Researcher: The target is ribosome-binding factor A from bacteria, possibly one domain of it.
Target sequence: MGGRLERLESLLTEEISQVLLRDLQDEHRGLATITGVKIARDLSHATVYVSILGDEAHRRHVIEALQRSAGYIKGLLSKRLHLKRIPRLQFVDDPSLRQADRISRLLKDG
Starting binder sequence: MSKERLERNLRAKEEFLEATRKIFEELKRFYRWKKRRRGGRDREEFEELERILRRFERFLRRLEQEIEILREQIRRA

Here is the predicted structure of the unmutated complex.
């Protein structure tokens, strides 16, 4: 069922979440949560999906800050996990909660 | 790192959980209402809504796990 890639995706999801919660400095990141990690088939990068509570400008700011910290995050992961190679991290805004929130608001008005 | 920073992060994460729970409860109410007899509604619409609900459940569990991680980190600090 789950392969080695799927296990690594789950592990990275957990470990990146811990780095965000403990090791990065900005209180704005408390309103961001990792929703999943997908590793490219060619293993060149890992897409890290992030759900962020806030408006578009705030979400963009958080994603840009995470991306600037990607090398630092990768270094921490490499040390903690004893992995030879961590794919490059690409952080992406996950719209799923915003889409659900839009539906919920329409239901309240209806 | 510092206990104060961990506590601020915990409070922010708890806020996120609360907001997400409210959305999830509204979606569940809508699902139950729609599941009642509505005269031949399309099965594809129900399947999409069910997928959204499952995604929400996974996300809520993720938030709860992150809160527990923060609480453990605060205990160690």
């Amino acid at each position: 069922m789950g392969g080695r890639l799927e296990r690594l995706e789950s592990l990275l999801t957990e470990e990146i979440s811990q780095v965000l919660l403990r090791d990065l400095q900005d209180e704005h990141r408390g309103l961001a949560t990792i929703t999943g990690v997908k590793i490219a088939r060619d293993l060149s990068h890992a897409t890290v999906y992030v759900s962020i509570l806030g408006d578009e400008a705030h979400r963009r700011h958080v994603i840009e800050a995470l991306q600037r910290s990607a090398g630092y995050i990768k270094g921490l992961l490499s040390k903690r996990l004893h992995l030879k190679r961590i794919p490059r991290l690409q952080f992406v805004d996950d719209p799923s909660l915003r889409q659900a929130d839009r539906i919920s608001r329409l239901l309240k008005d209806g | 790192m510092s206990k104060e920073r961990l506590e601020r992060n915990l409070r922010a994460k708890e806020e996120f959980l609360e907001a997400t729970r409210k959305i999830f409860e509204e979606l569940k109410r809508f699902y139950r209402w729609k599941k009642r007899r509505r005269g031949g509604r399309d099965r594809e619409e129900f399947e999409e809504l069910e997928r959204i609900l499952r995604r929400f459940e996974r996300f809520l569990r993720r938030l709860e796990q992150e809160i527990e991680i923060l609480r453990e980190q605060i205990r160690r600090a």
Nothing here has been measured in a laboratory; the structures and every effect on binding are model predictions. In trial 1 the parent, meaning the best design so far, is the starting binder, and the mutation is E66R. In the parent, E66 on helix 2 packs against the target's L21 and hydrogen-bonds to its T33. Is the E66R variant predicted to be the better binder here?

Modeller: No, predicted worse. The parent stays as it is. The model finds no dependable placement for R66, so neither old contact can be counted on. A likely reason is that arginine is longer and reverses the charge of the glutamate it replaces.

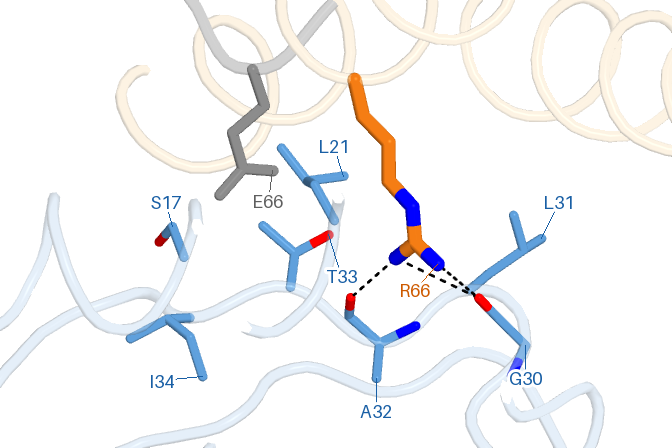
E66R, with the old side chain in gray, the new one in orange and target residues including L21 and T33 in blue. In every panel, a dashed line is a polar contact in that particular model; the description keeps to bonds found in a majority of the models.

Researcher: Trial 2 joins two helix 2 mutations, R55W + F59Y. The parent's R55 hydrogen-bonds to the target's S96, while F59 packs against T33, T35, S51 and L97. Does the pair leave the predicted affinity intact?

Modeller: Yes, it is predicted to stay about the same, so the parent is kept. W55 now lies against the target's T35, S96 and L97. Y59 keeps all the contacts of F59 and adds a hydrogen bond to S51. Elsewhere, the binder's K13 loses its hydrogen bond to the backbone of the target's A32, and F16 and I23 each lose a contact. Gains and losses may simply cancel.

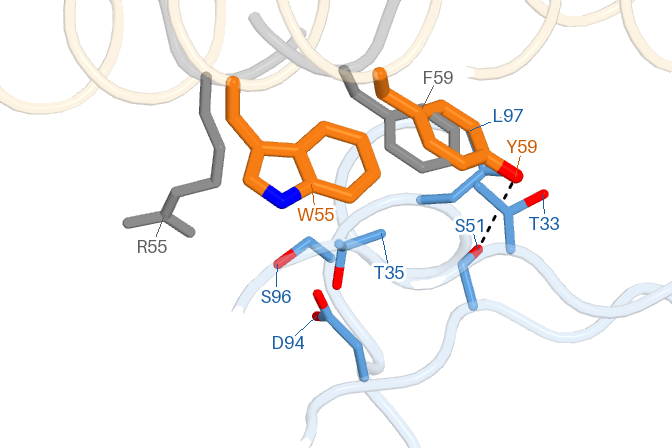
F59Y and R55W beside the target's T33, T35, S51, S96 and L97.

Researcher: Trial 3 is A12S + E66D. On helix 1, the parent's A12 packs against the target's L31; on helix 2, E66 touches L21 and hydrogen-bonds to T33. For my report, what is the expected effect on binding?

Modeller: Expected to have no real effect; the parent is unchanged. S12 rests on the target's G30 instead of L31. D66 keeps L21 but loses the hydrogen bond to T33. Aspartate preserves the negative charge on a shorter side chain, which may be why the change is tolerated, though the pair can't be separated.

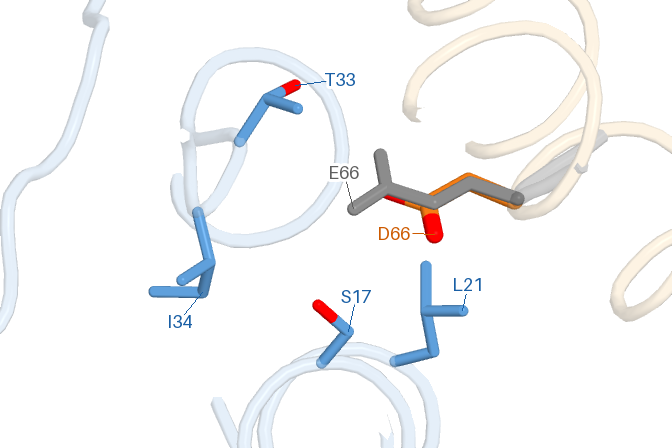
E66D near the target's L21, T33 and I34.

Researcher: Trial 4 is F30Y + Q73N. The parent's F30, on helix 1, packs against the target's L107, and Q73, on helix 2, against R22. Is this variant a weaker or stronger partner for the target?

Modeller: Weaker, by prediction, and the parent stays. Neither new side chain settles into a reliable position. Asparagine is shorter than glutamine and may reach R22 less well, but the trial can't say which mutation does the harm.

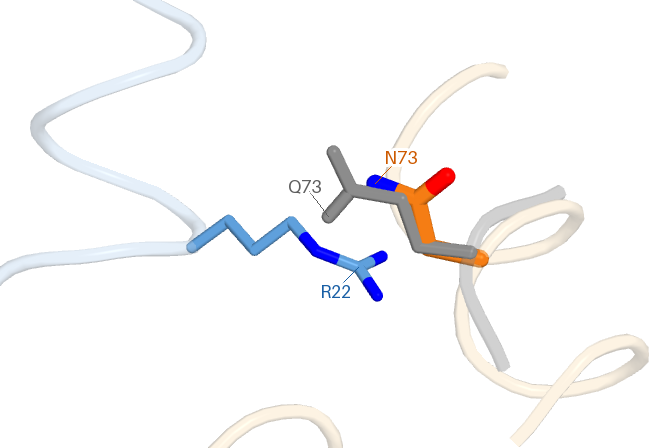
Q73N laid onto the earlier design's pose, with the target's R22.

Researcher: Trial 5 is a single mutation, I23K. The parent's I23, on helix 1, packs against the target's A100 and D101. Is the I23K variant predicted to be the better binder?

Modeller: Yes, predicted better, and it becomes the parent. K23 gives up A100 but stays against D101 and forms a salt bridge with it. Pairing a positive side chain with the target's negative one is the probable gain.

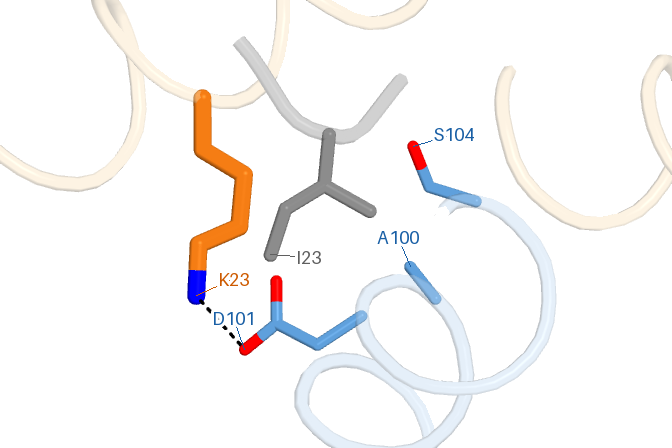
I23K beside the target's A100, D101 and S104.

Researcher: Trial 6 is K13F + L70V. K13, on helix 1, packs against the target's L31 and hydrogen-bonds to T33 and to the backbone of A32. L70, on helix 2, packs against L21. Does the pair leave the predicted affinity intact?

Modeller: No, the predicted affinity drops sharply. The parent with K23 is retained. The model can't place F13 or V70 with any certainty. Phenylalanine's side chain can't form the hydrogen bonds lysine made, and valine is smaller than leucine; either could contribute.

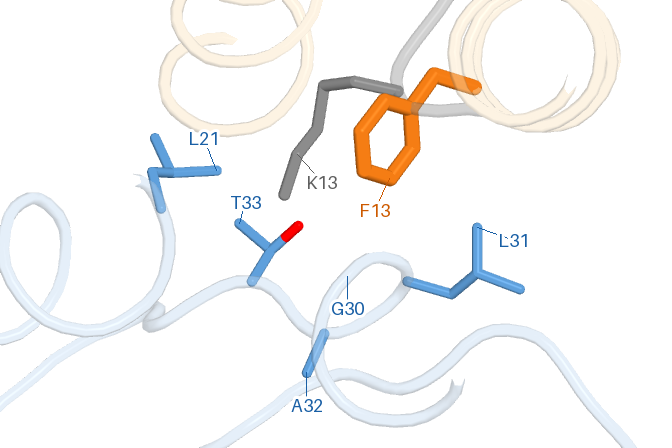
K13F near the target's L31, A32 and T33.

Researcher: Trial 7 is F16W. The parent's F16, on helix 1, packs against the target's S51, I52 and L53. What is the expected effect of this mutation on binding?

Modeller: Expected to enhance binding, so the parent now carries W16 as well as K23. W16 keeps I52 and L53, leaves S51, and reaches the target's L31, A32 and T33. The larger aromatic surface probably helps, even though the binder's K13 loses its hydrogen bond to T33 in this model.

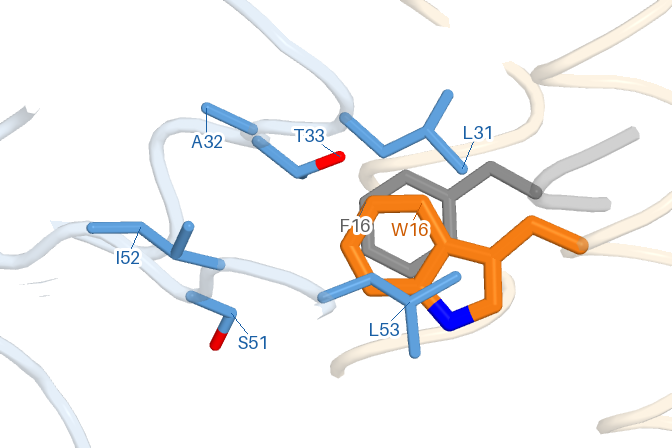
F16W against the target's L31, A32, T33, I52 and L53.

Researcher: Trial 8 is F59H, on helix 2. In the current parent, F59 packs against the target's T33, S51 and L97. Does that make a weaker or a stronger partner?

Modeller: Weaker, according to the prediction; the parent is unchanged. H59 still touches S51 and L97 but trades T33 for T35. Histidine's ring is smaller and more polar than phenylalanine's, which plausibly suits this spot less well.

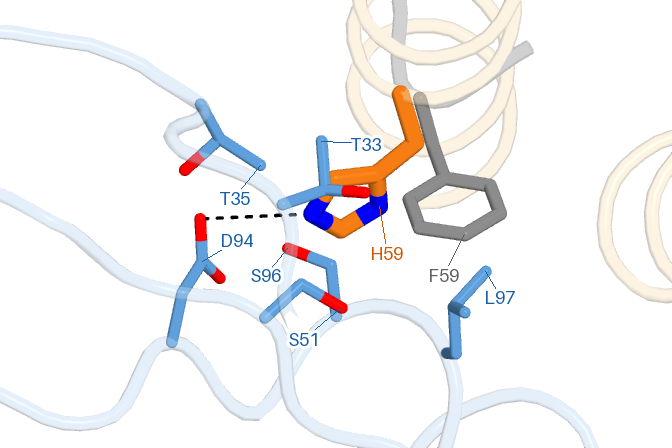
F59H among the target's T33, T35, S51 and L97.

Researcher: Trial 9 is E26D + F59L. The parent's E26, on helix 1, only grazes the target's K108; F59 packs against T33, S51 and L97. Is this variant predicted to be the better binder?

Modeller: No, predicted worse, and the parent stays. L59 keeps T33 and L97 but loses S51, while D26 has only slight contact with S104 and L107. Leucine lacks an aromatic ring, a plausible weakness here, although E26D may share the blame.

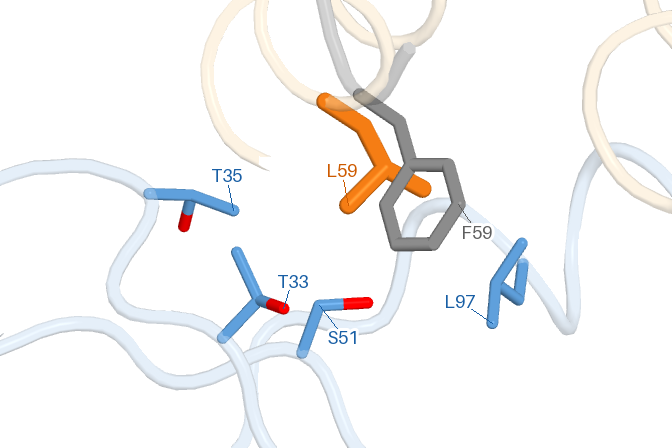
F59L beside the target's T33, S51 and L97.

Researcher: Trial 10 is F56E + I69R, both on helix 2. The parent's F56 packs against the target's L97 and A100, and I69 against Q18 and L21. Does the pair leave the predicted affinity intact?

Modeller: No, a large drop is predicted. The parent is kept. Neither E56 nor R69 has a trustworthy position in the model. Both mutations put a charge where a hydrophobic side chain had met leucine, a likely cost, but their shares can't be told apart.

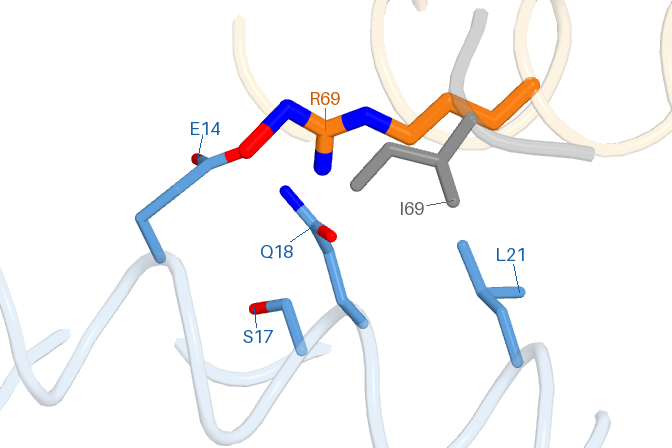
I69R near the target's E14, Q18 and L21.

Researcher: Trial 11 is R38G + L63K. R38, towards the end of helix 1, has no steady contact with the target. L63, on helix 2, lightly touches T33. What is the expected effect on binding?

Modeller: Expected to diminish binding greatly, so the parent remains. Neither replacement is placed with confidence, and the parent's slight contacts here don't explain so large a loss. Glycine tends to loosen helices, which might matter, but that is only a possibility.

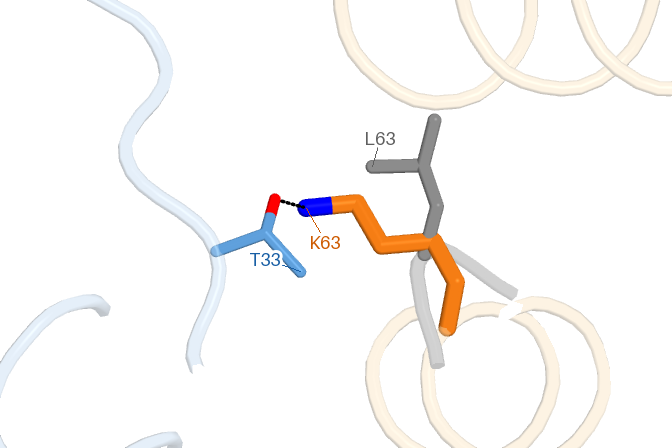
L63K with the target's T33.

Researcher: Trial 12 is F56L + E66N, again on helix 2. The parent's F56 packs against the target's L97 and A100. E66 packs against L21 and T33, and hydrogen-bonds to T33 and the backbone of I34. Weaker or stronger?

Modeller: Apparently neither; predicted binding is about the same, and the parent stays. L56 keeps only A100, and N66 keeps only L21. Meanwhile, the binder's W16 gains the target's L97 and R55 gains a hydrogen bond to Q99. Those gains may offset the losses.

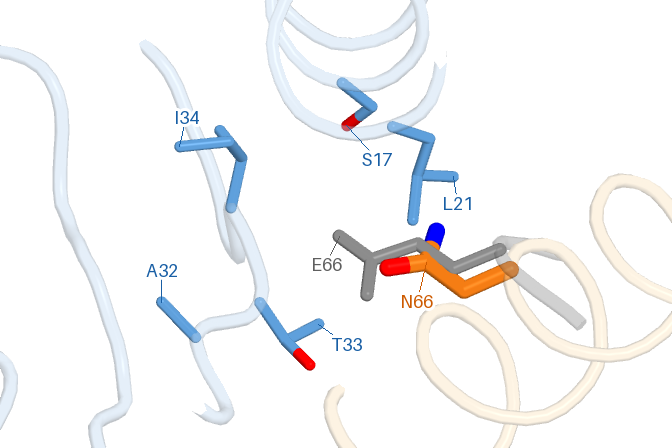
E66N beside the target's L21, T33 and I34.

Researcher: Trial 13 is R55E + E66I. The parent's R55 now packs against the target's A100, while E66 has the contacts just described. Is this variant predicted to be the better binder?

Modeller: No, predicted far worse; the parent is unchanged. E55 makes only faint contact with S96 and Q99. I66 still packs against L21 and T33 but loses both hydrogen bonds. N66 lost them too without a predicted drop, so that alone is a poor explanation. The charge reversal at position 55 may contribute.

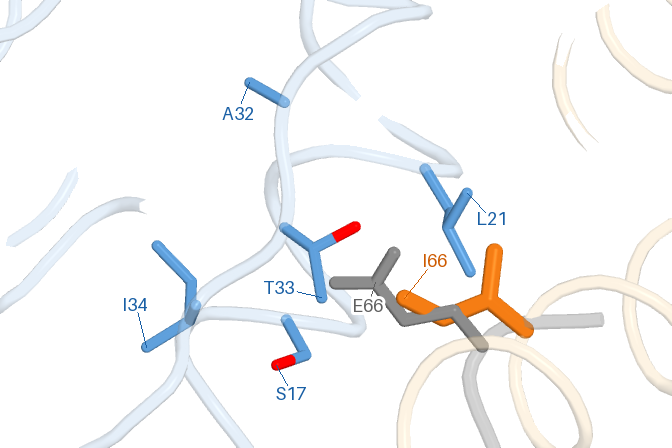
E66I near the target's L21, T33 and I34.

Researcher: Trial 14 is E66D + Q73M. E66 has those same contacts with the target's L21, T33 and I34, and Q73 packs against R22. Does the pair leave the predicted affinity intact?

Modeller: No, the predicted affinity increases, and both mutations enter the parent. D66 keeps L21 and its hydrogen bond to T33 but gives up the one to I34. M73 touches the target's L21 as well as R22. Methionine's more hydrophobic side chain probably suits L21, though the credit belongs to the pair.

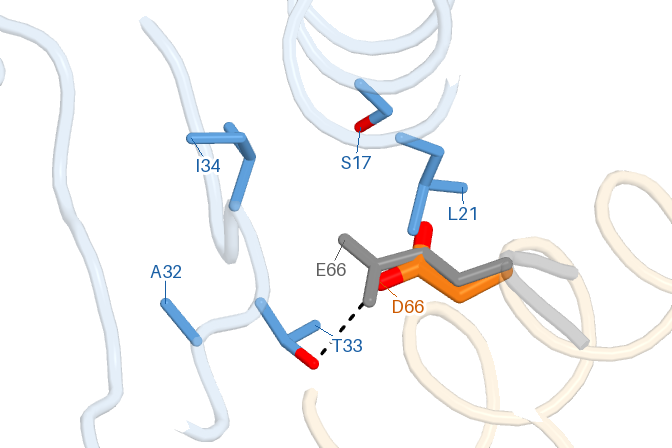
E66D with the target's L21, T33 and I34.

Researcher: Trial 15 is E26R + F56W. In the present parent, E26 forms a salt bridge with the target's K108, and F56 packs against L97 and A100. What is the expected effect on binding?

Modeller: Expected to have no clear effect, so the parent stays. R26 puts a positive charge close to the positive K108, which should be unfavorable. W56 keeps both of F56's contacts, and its larger aromatic surface may compensate.

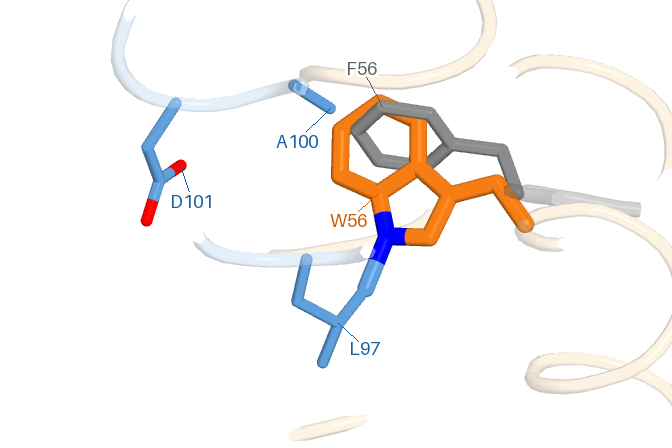
F56W against the target's L97, A100 and D101.

Researcher: Trial 16 is L27I + F30Y, both on helix 1. The parent's L27 has no steady contact with the target, and F30 packs against L107. Is this a weaker or stronger partner?

Modeller: Stronger, it is predicted, and the pair joins the parent. I27 now packs against the target's I103, and Y30 touches I103 as well as L107. The added hydrophobic contact with I103 is a reasonable explanation, but the two mutations can't be credited separately.

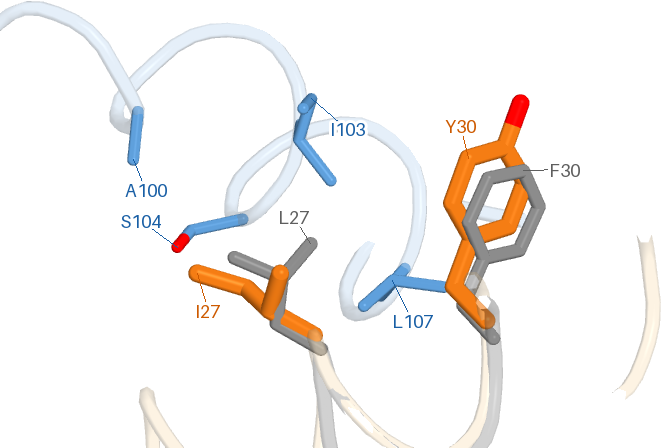
F30Y and L27I beside the target's A100, I103, S104 and L107.

Researcher: Trial 17 is Q65R + R76E, on helix 2. Neither Q65 nor R76 has a steady contact with the target in the parent. Is this variant predicted to be the better binder?

Modeller: Yes, predicted better, and both mutations are carried forward. R65 forms a salt bridge with the target's E14, and E76 forms one with R22. The binder's R62 and E72 also gain salt bridges, to E14 and R22 respectively. Matching opposite charges is the likely benefit, shared between the two.

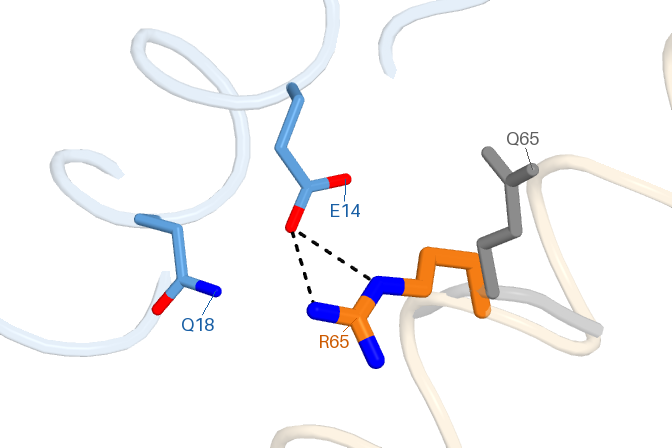
Q65R with the target's E14 and Q18.

Researcher: Trial 18 is I52L + M73D, on helix 2. The parent's I52 lightly touches the target's A100 and I103, and M73 packs against L21 and R22. Does the pair leave the predicted affinity intact?

Modeller: No, the predicted affinity drops, and the parent stays. L52 packs against A100, and D73 forms a salt bridge with R22 but loses L21. The binder's E72 and E76 already pair with R22 in the parent, so another acid may add too little to repay the lost hydrophobic contact.

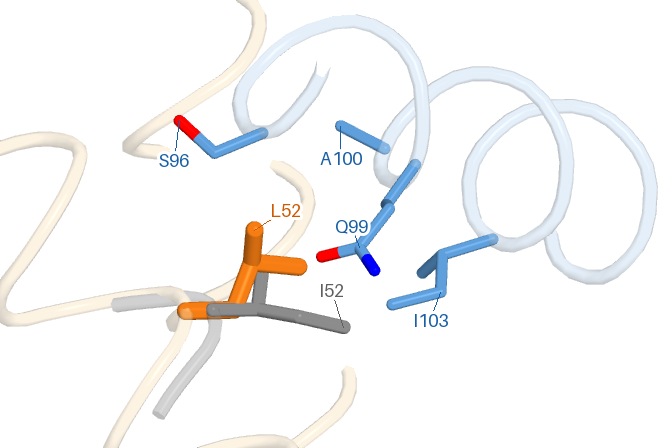
I52L near the target's S96, Q99, A100 and I103.

Researcher: Which design is the overall best, then?

Modeller: The parent from trial 17, predicted to bind far better than the start. It carries F16W, I23K, L27I, F30Y, Q65R, E66D, Q73M and R76E.
Final binder sequence: MSKERLERNLRAKEEWLEATRKKFEEIKRYYRWKKRRRGGRDREEFEELERILRRFERFLRRLERDIEILREMIREA

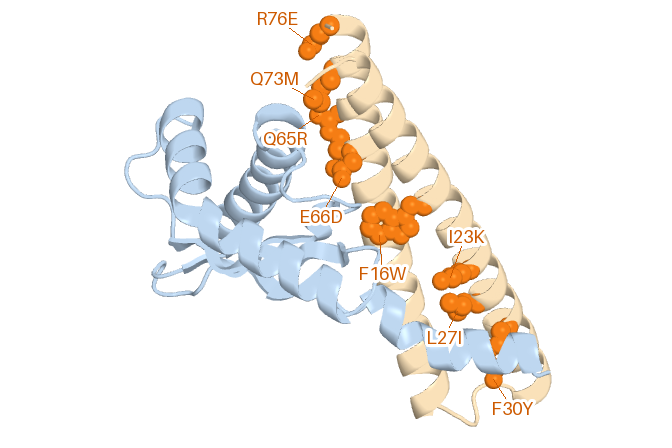
The whole final complex, with the target in pale blue, the binder in pale orange and the side chains that differ from the start as orange spheres.

Researcher: What does this target want from a binder?

Modeller: The predictions favor a hydrophobic core with charges matched around it. In the core, position 16 favors a large aromatic: W16 covers the target's L31 to T33 and I52 to L53. Position 59 also favors a full-sized aromatic against T33, S51 and L97. Histidine alone is predicted to hurt there, and leucine appears in a losing pair. Position 56 should stay hydrophobic against L97 and A100; leucine and tryptophan both appear in pairs that hold level.

Around the target's L21, the evidence favors hydrophobic side chains at 69, 70 and 73, though it comes only from paired mutations. Position 66 seems to favor a short acid, while arginine alone is predicted to hurt. K13 appears worth keeping for its hydrogen bonds to the target's A32 backbone and T33.

At the edges, place positive side chains near the target's E14, as R62 and R65 do, and negative ones near R22, as E72 and E76 do. K23 suits D101 by the same logic, though the final model shows no steady contact for it.

Avoid putting charges into the hydrophobic core, reversing the charge at 55 or 66, or giving up contact with L21 for one more salt bridge to R22. The warnings about 55 and L21 rest on paired mutations, so they are the more tentative.